# Nanobody replacements at the surface of a PadR family regulator

The target was a PadR family transcriptional regulator from Chloroflexota.

Target sequence: MKTQTVTEQIENLSQELRRGVLPLAVLSMLGANKYGYALINDLEECGIKIDQGTLYPMLRRLEDKGLLQSSWVLEGARPRRYYQTSEEGREVLALLSTEFRSLNQLIENLLAEKPAK

Starting nanobody, numbered sequentially along the chain: EVQLVESGGGLVQAGGSLRLSCAASGFTSDKHLITWYRQAPGKEREWVAAIDEEGKLYYADSVKGRFTISRDNSKNTVYLQMNSLKPEDTAVYYCNVDIDDENGPDQSYWGQGTQVTVSS

The predicted pose of the binder on its target:
């Protein structure tokens, strides 16, 4: 019994690829101060669908590593925790971006390889 | 179930003091930001004081030096000590917590409120 069509397989595999770049995307997008739900919406607009149950633990891990910082903003109808990439996070972002570009070149080389005879 | 119950409000003469309590159940109060808000008749609800999960204290400019927020973890309760009360402090006081839902949007919980009335 087949469980998935090709269209479903591409959707699932595409989301896995996009999740692999998620730390890079988050560190880049949090160059501006954002609360978590705004970040979910911004990621979705960029083609990365993610829920709070996946994103928030990652934000906490990045903050625990010193790559993000957060603060409470109490103005408005209810409190919101905002996140922003730290100075160390910006350094990691630069290095991770270089690693991503190297990985992209590796994959491009693999895709261009001639079949073995 | 998450619940917050405010108590300690009442009628007090200007210059007097009151202590409000926010008793929490269904969650551990020292893991979250607990915020006191107030709403006077005809005005929007405004924040007053908060204590976060690290014990950092926050005060609105209008209450700095007069109000003190604290937490007793053994009773899962947050307090607002209000000194030097003024008629403009008259409002319904609410406590609030935002709790992350792992699989859904953040949930905001409010108590029923406790009335504070400061007479001249």
């Amino acid at each position: 019994m087949k469980t998935q069509t090709v269209t479903e397989q591409i959707e699932n595999l595409s989301q896995e690829l996009r999740r692999g770049v998620l730390p890079l995307a988050v560190l880049s997008m949090l160059g501006a101060n954002k609360y978590g739900y705004a970040l979910i919406n911004d990621l979705e607009e960029c083609g990365i669908k993610i829920d709070q149950g996946t994103l928030y633990p990652m934000l906490r891990r990045l903050e625990d590593k010193g790559l993000l910082q957060s603060s409470w903003v109490l103005e408005g109808a209810r409190p919101r925790r905002y996140y922003q990439t730290s100075e160390e996070g910006r350094e990691v972002l630069a290095l991770l971006s270089t690693e991503f570009r190297s990985l992209n070149q590796l994959i491009e080389n693999l895709l261009a390889e001639k079949p073995a005879k | 179930e998450v619940q917050l119950v405010e108590s300690g409000g009442g009628l007090v003469q200007a210059g007097g003091s009151l202590r409000l309590s926010c008793a929490a159940s269904g969650f551990t109060s020292d893991k979250h930001l607990i915020t006191w808000y107030r709403q006077a008749p005809g005005k929007e609800r405004e924040w007053v004081a908060a204590i976060d999960e690290e014990g950092k204290l926050y005060y609105a400019d209008s209450v700095k030096g007069r109000f003190t927020i604290s937490r007793d973890n053994s009773k899962n309760t947050v307090y607002l000590q209000m000194n030097s009360l003024k008629p403009e402090d008259t409002a319904v006081y609410y406590c609030n917590v935002d709790i992350d839902d792992e699989n859904g949007p953040d949930q905001s919980y409010w108590g029923q409120g406790t009335q504070v009335t400061v007479s001249s």

All structures and binding outcomes here were computed, and none was measured.

## The CDR1–CDR2 face and the CDR3 loop

The first mutant combined T35V in CDR1 with Y58G in CDR2. Binder T35 had grazed target L74 and P79, while Y58 lay against L74. The pair ranked about level with the start, which remained the running best. In a shifted pose, V35 and binder W47 met target P79 in place of binder L33 and Y37, and G58 only brushed target W72. This rearrangement may have offset the missing ring.

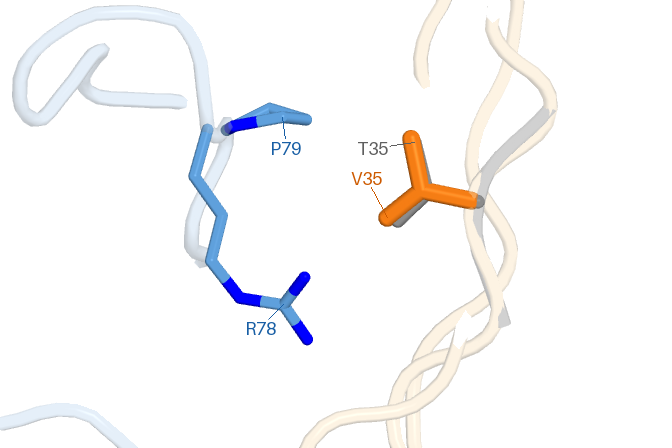
T35V near target R78 and P79, with the old binder laid onto the new pose, the old side chain gray, the new one orange and target residues blue. Dashes in these pictures mark polar contacts in a single prediction; the description keeps to bonds found in a majority of the models.

D52L and S108H replaced binder residues that lightly touched target W72 and R78, respectively. The calculation strongly disfavored this mutant. No reliable pose emerged, so contacts could not explain the loss or assign it to either replacement.

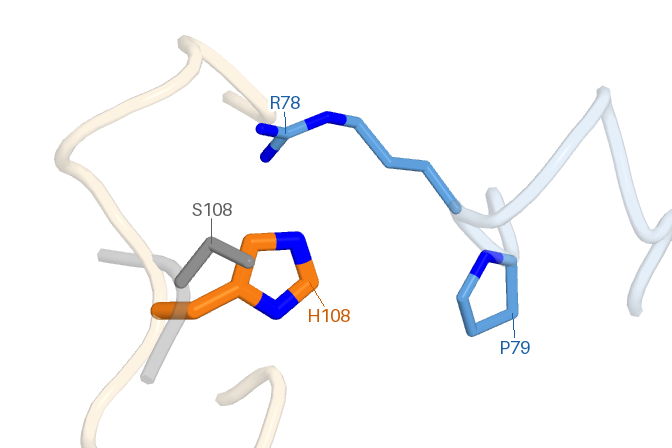
S108H beside target R78 and P79.

In CDR3, D106N removed the charge from a residue that lay against target Y56 and hydrogen-bonded to it. Predicted binding was essentially unchanged. N106 only skimmed target Q52, Y56 and R78, suggesting that the hydrogen bond contributed little in this pose.

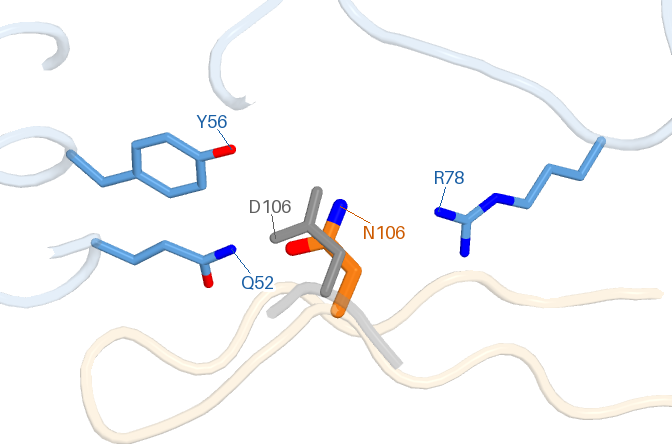
D106N with target Q52, Y56 and R78.

D106H put a ring in place of the same aspartate next to target Y56. It ranked alongside the running best. The histidine made a backbone hydrogen bond with target Q52, apparently trading one modest polar contact for another.

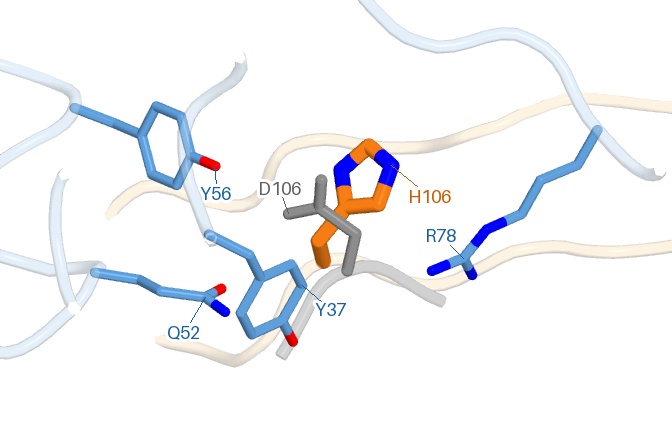
D106H among target Y37, Q52, Y56 and R78.

## Around target W72, L74 and Y56

A50V enlarged a CDR2 residue that sat against target L74. The replacement was predicted to weaken binding. The complex could not be modelled with confidence, but a branched side chain may have been too bulky for the space beside the leucine.

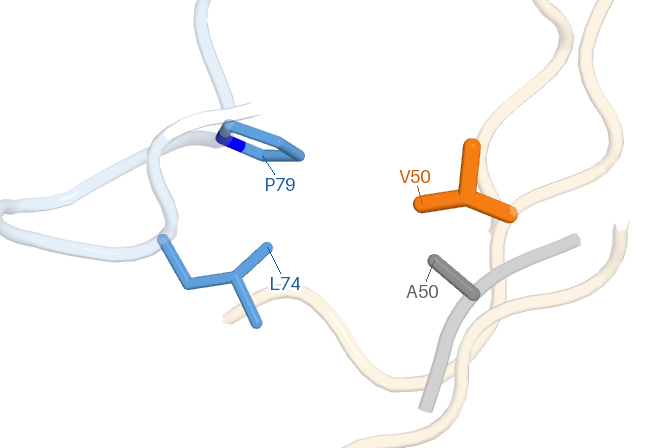
A50V near target L74 and P79.

Y58E exchanged the binder tyrosine resting on target L74 for an acid. This mutant ranked worse, and its pose was uncertain. Since glycine had been tolerated here alongside T35V, placing a charge by a nonpolar patch seemed a likelier cause than losing the ring alone.

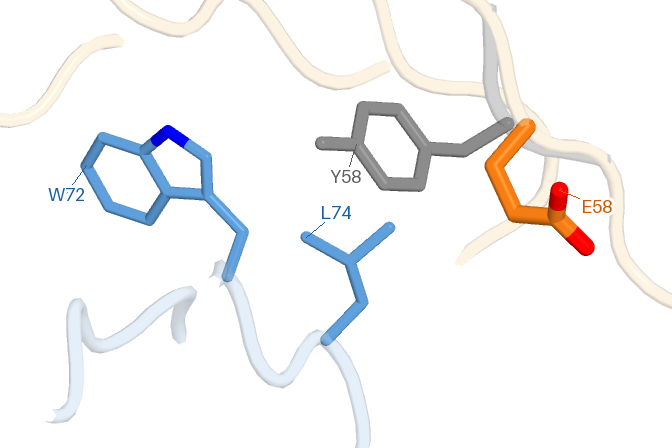
Y58E laid onto the earlier design's pose, with target W72 and L74.

T35S and Y58R again altered the threonine bordering target L74 and P79 and the tyrosine covering L74. Together they were predicted to impair binding greatly. There was no dependable pose to inspect. The result fitted the idea that position 58 dislikes either charge, although T35S could have contributed.

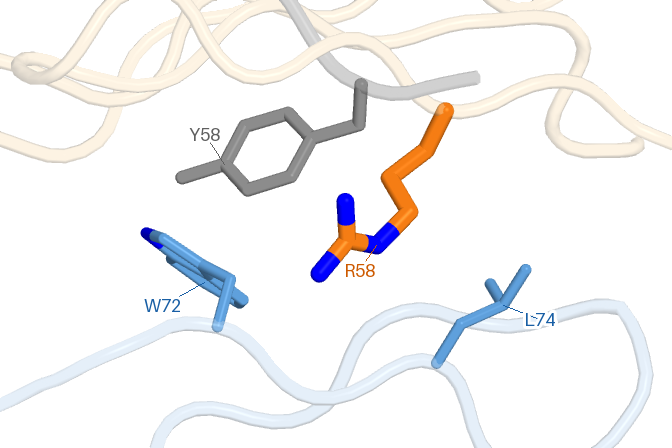
Y58R beside target W72 and L74.

D106G deleted the binder side chain that hydrogen-bonded to target Y56. The ranking hardly moved. Glycine kept only a faint contact with target R78, further evidence that the starting pose depended little on this side chain.

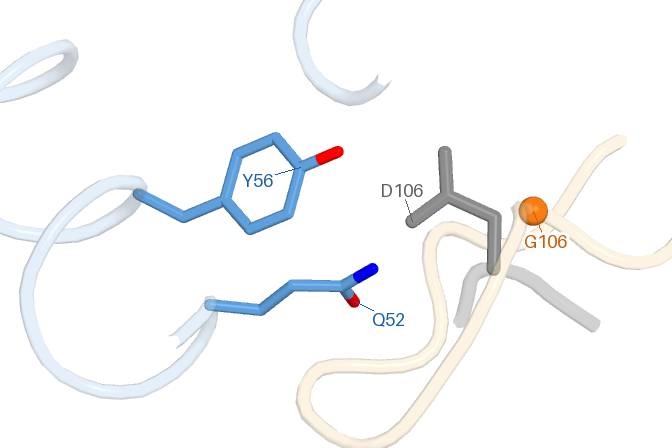
D106G with target Q52 and Y56.

L33E introduced a carboxylate where a CDR1 leucine nestled against target W72 and P79. It ranked far worse than the running best. The binder could not be placed reliably, plausibly because covering those two rings with glutamate would strip water from a charge and sacrifice hydrophobic contact.

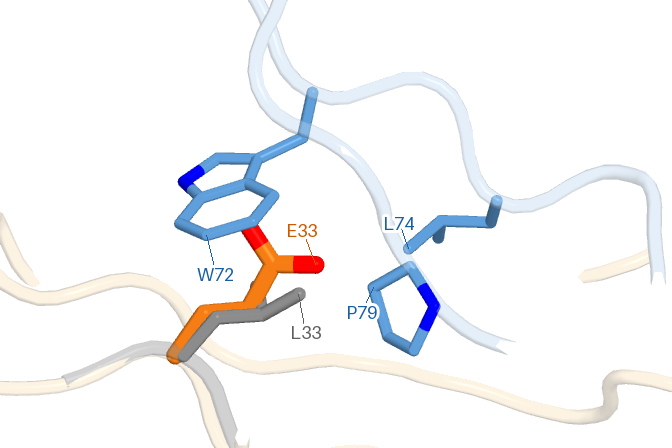
L33E laid onto the earlier design's pose, with target W72, L74 and P79.

D100S shortened a CDR3 residue that touched target Y56 and formed a salt bridge with R60. The calculation had no real preference between the two. Serine made no lasting contact, so the salt bridge was probably worth little, as is common for ion pairs exposed to water.

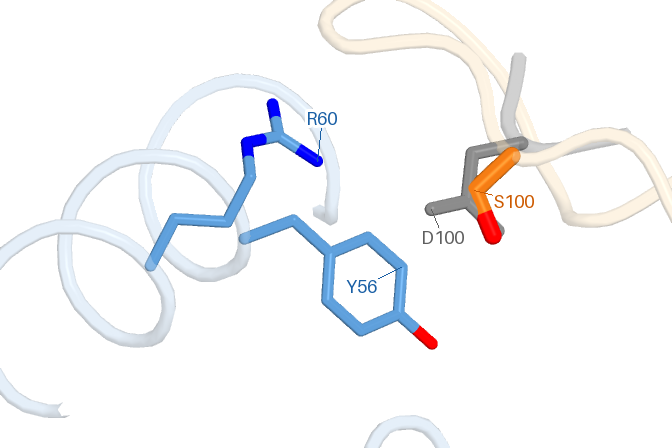
D100S near target Y56 and R60.

A50G and S108G trimmed the binder alanine against target L74 and the serine at the edge of target R78. This mutant ranked about the same, leaving the start as the running best. G50 scarcely reached L74 and G108 had no stable partner, but a shift in pose brought binder D52 against target W72, perhaps in compensation.

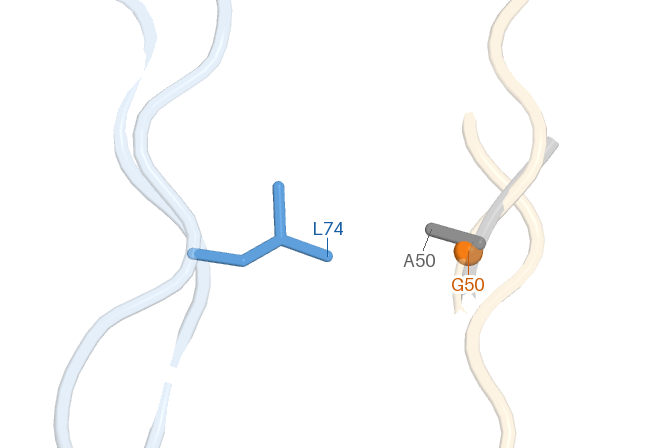
A50G beside target L74.

## CDR1 position 31 and the length of CDR3

K31R replaced a CDR1 lysine that had no persistent contact with the target. It was predicted to strengthen binding greatly, and the mutant became the running best. R31 formed a salt bridge with target E63 and lay along target R81, despite the nearby positive charges of R60 and R81. As the pose shifted, binder D30 paired with target R60, L33 reached target L74 and D100 met target W72, while binder Y37 left target P79. Lysine carries the same charge, so the advantage probably came from arginine's flat guanidinium group, which can stack and donate hydrogen bonds at once.

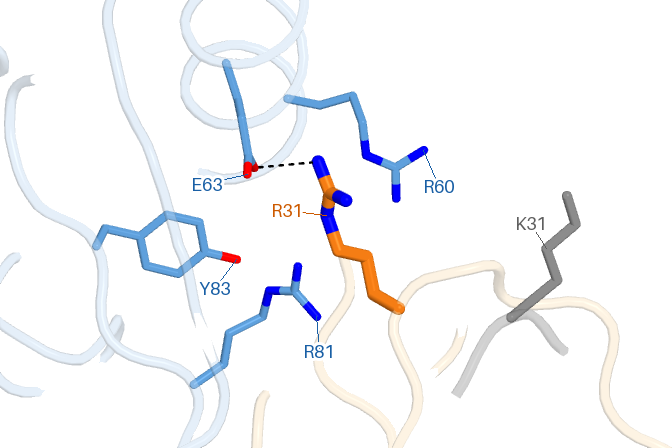
K31R with target R60, E63, R81 and Y83, the old binder laid onto the new pose.

With R31 carried forward, D98E was combined with D106N. Both binder aspartates now formed salt bridges with target R78, and D98 also lay against W72 and P79. The pair was disfavored by the calculation. E98 kept those contacts, whereas N106 exchanged its salt bridge for a backbone hydrogen bond with R78 and contact with W72. CDR1 gained hydrogen bonds, but binder D100 lost its packing with target Y56 and R81, and P105 left target Y37. Either the longer side chain or the lost charge may have unsettled CDR3.

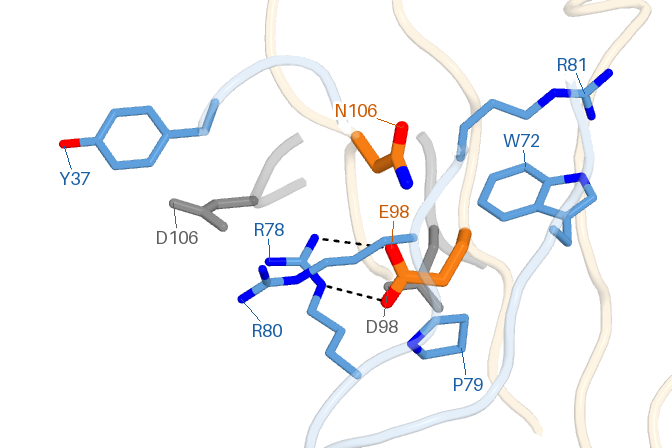
D98E and D106N among target Y37, W72, R78, P79, R80 and R81.

S108E placed an acid where the binder serine grazed target R78. Predicted binding stayed about where it was. The glutamate found no regular partner, suggesting that simply being near an arginine was not enough to form a salt bridge.

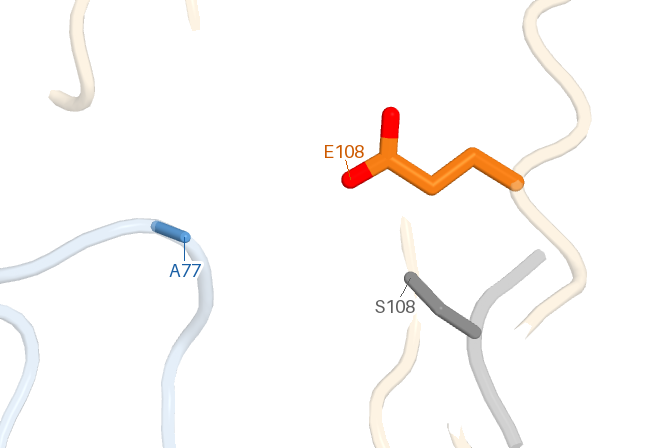
S108E near target A77, the old binder laid onto the new pose.

D101L made a CDR3 residue at the fringe of target Y56 hydrophobic. The mutant ranked worse. Leucine did settle against Y56, but binder D100 lost its own packing there, so the new contact may merely have displaced a more useful one.

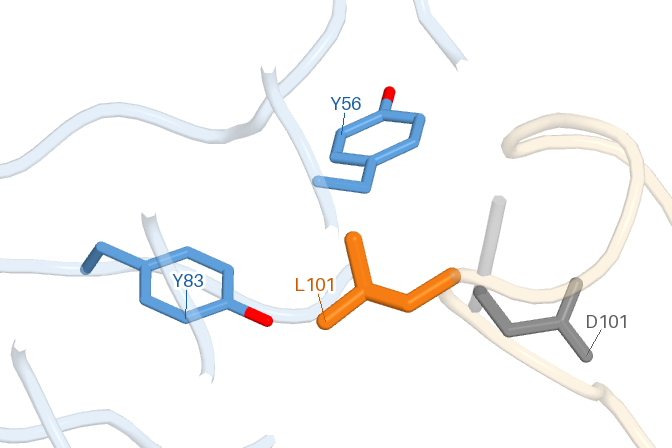
D101L with target Y56 and Y83.

R31Y and G104T changed the arginine engaging target E63 and R81 and a CDR3 glycine that brushed target Q52. The result was roughly a tie, and the running best was retained. Y31 lay against target R60 and R81, while T104 had no consistent contact. The salt bridges from binder positions 30 and 31 disappeared, but CDR3 gained contacts with target Q52, Y56 and R80. A flat aromatic ring may have stood in for arginine, although the CDR3 gains could have masked a loss.

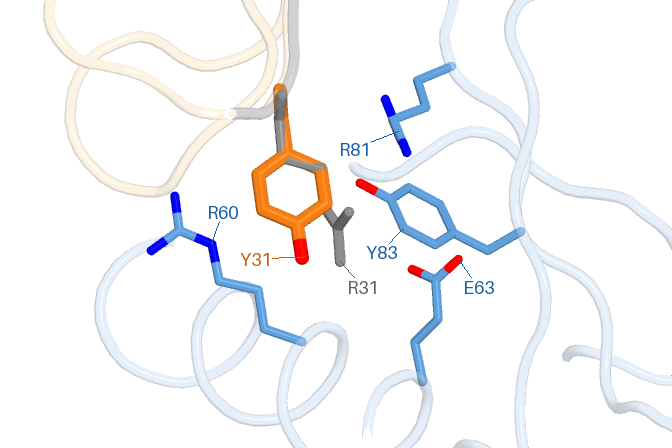
R31Y among target R60, E63, R81 and Y83.

D98N was paired with G104A. Binder D98 had rested on target W72 and P79 and formed a salt bridge with R78, while G104 just reached target Q52. This mutant was predicted to improve binding and became the running best. N98 preserved the packing and hydrogen-bonded to R78, and A104 made no sustained contact. Binder Y37 regained target P79, P105 met target Y56 and D106 paired with target R80, though the D100 contact with target W72 and the P105 backbone bond with R78 were lost. A neutral amide may be easier to bury beside the rings, and alanine may have steadied the loop. The Y56 and R80 contacts had also appeared in the mutant carrying G104T, but neither D98N nor G104A was tested alone.

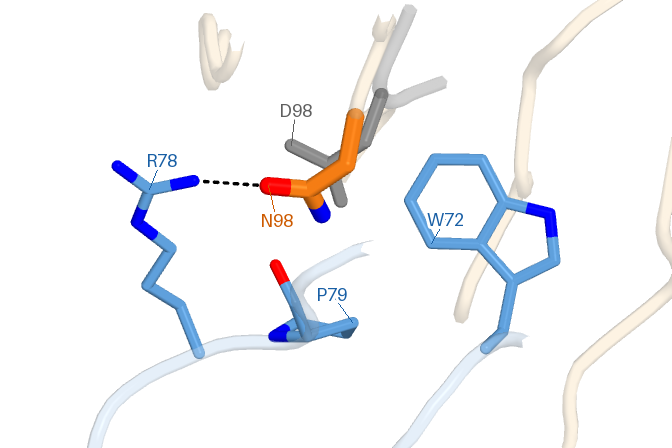
D98N beside target W72, R78 and P79.

On this background, R31K restored the original lysine in place of an arginine that paired with target E63, hydrogen-bonded to S70 and lay along R81. The reversion ranked far worse. Lysine again held no contact. Binder D30 lost target R60, L33 lost target L74 and D100 lost its packing with target R81, and new contacts from binder Y37 and N96 evidently did not compensate. Position 31 thus seemed to support the interface well beyond its own partners.

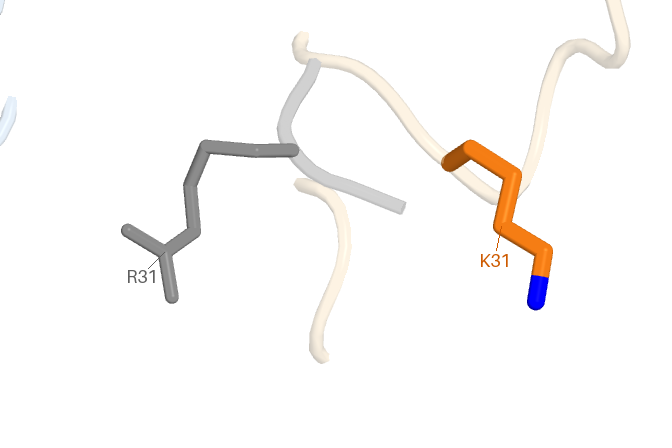
R31K, the old binder laid onto the new pose, with no target residue near enough to be drawn.

P105M and D106N altered neighbors in CDR3. The proline had touched target Y37, Q52 and Y56, and the aspartate had met target Y37 and formed salt bridges with R78 and R80. The combination was predicted to impair binding. M105 contacted target G36, Q52 and Y56, while N106 retained only a backbone hydrogen bond with R78. D106N alone had been neutral in the starting pose, so the charge may have mattered only once it faced the arginines, or losing the rigid proline may have been responsible.

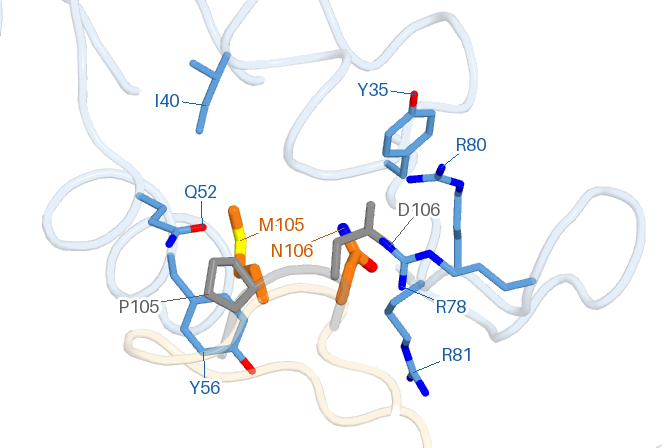
P105M and D106N with target Y35, I40, Q52, Y56, R78, R80 and R81.

## The interface as a whole

The best design overall carried K31R, D98N and G104A. It ranked far better than the start, and its interface was predicted with confidence.

Final sequence: EVQLVESGGGLVQAGGSLRLSCAASGFTSDRHLITWYRQAPGKEREWVAAIDEEGKLYYADSVKGRFTISRDNSKNTVYLQMNSLKPEDTAVYYCNVNIDDENAPDQSYWGQGTQVTVSS

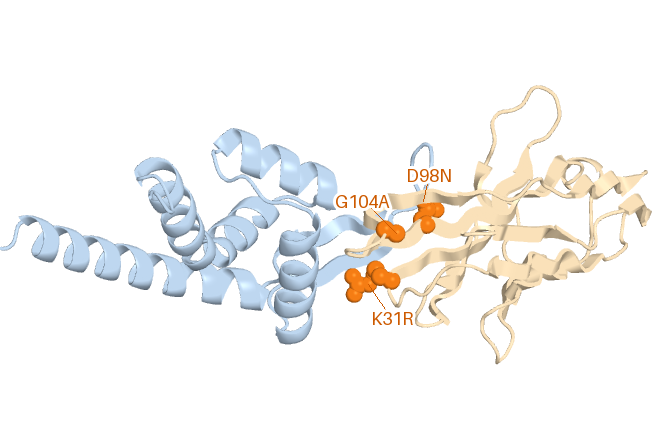
The whole final complex, with the target pale blue, the binder pale orange and side chains that differ from the start as orange spheres.

The predictions favored an uncharged cover for target W72, L74 and P79, supplied by binder L33, Y37, W47, Y58 and N98. They supported keeping position 33 hydrophobic and position 50 small, and avoiding glutamate at 33 or 58 and probably arginine at 58.

At target E63 and R81, the calculation favored arginine at binder position 31, the clearest single gain. Tyrosine was tolerated there alongside G104T, whereas lysine was strongly disfavored, which suggested a need for a large, flat side chain. Nearby, the binder acids D30 and E53 paired with target R60 and R81.

In CDR3, the favored arrangement combined N98 and A104, with D100 and P105 against target Y56 and an acidic D106 facing target R78 and R80. The predictions argued against leucine at 101 and against combining D106N with D98E or P105M, and they offered no reward for an added acid at 108.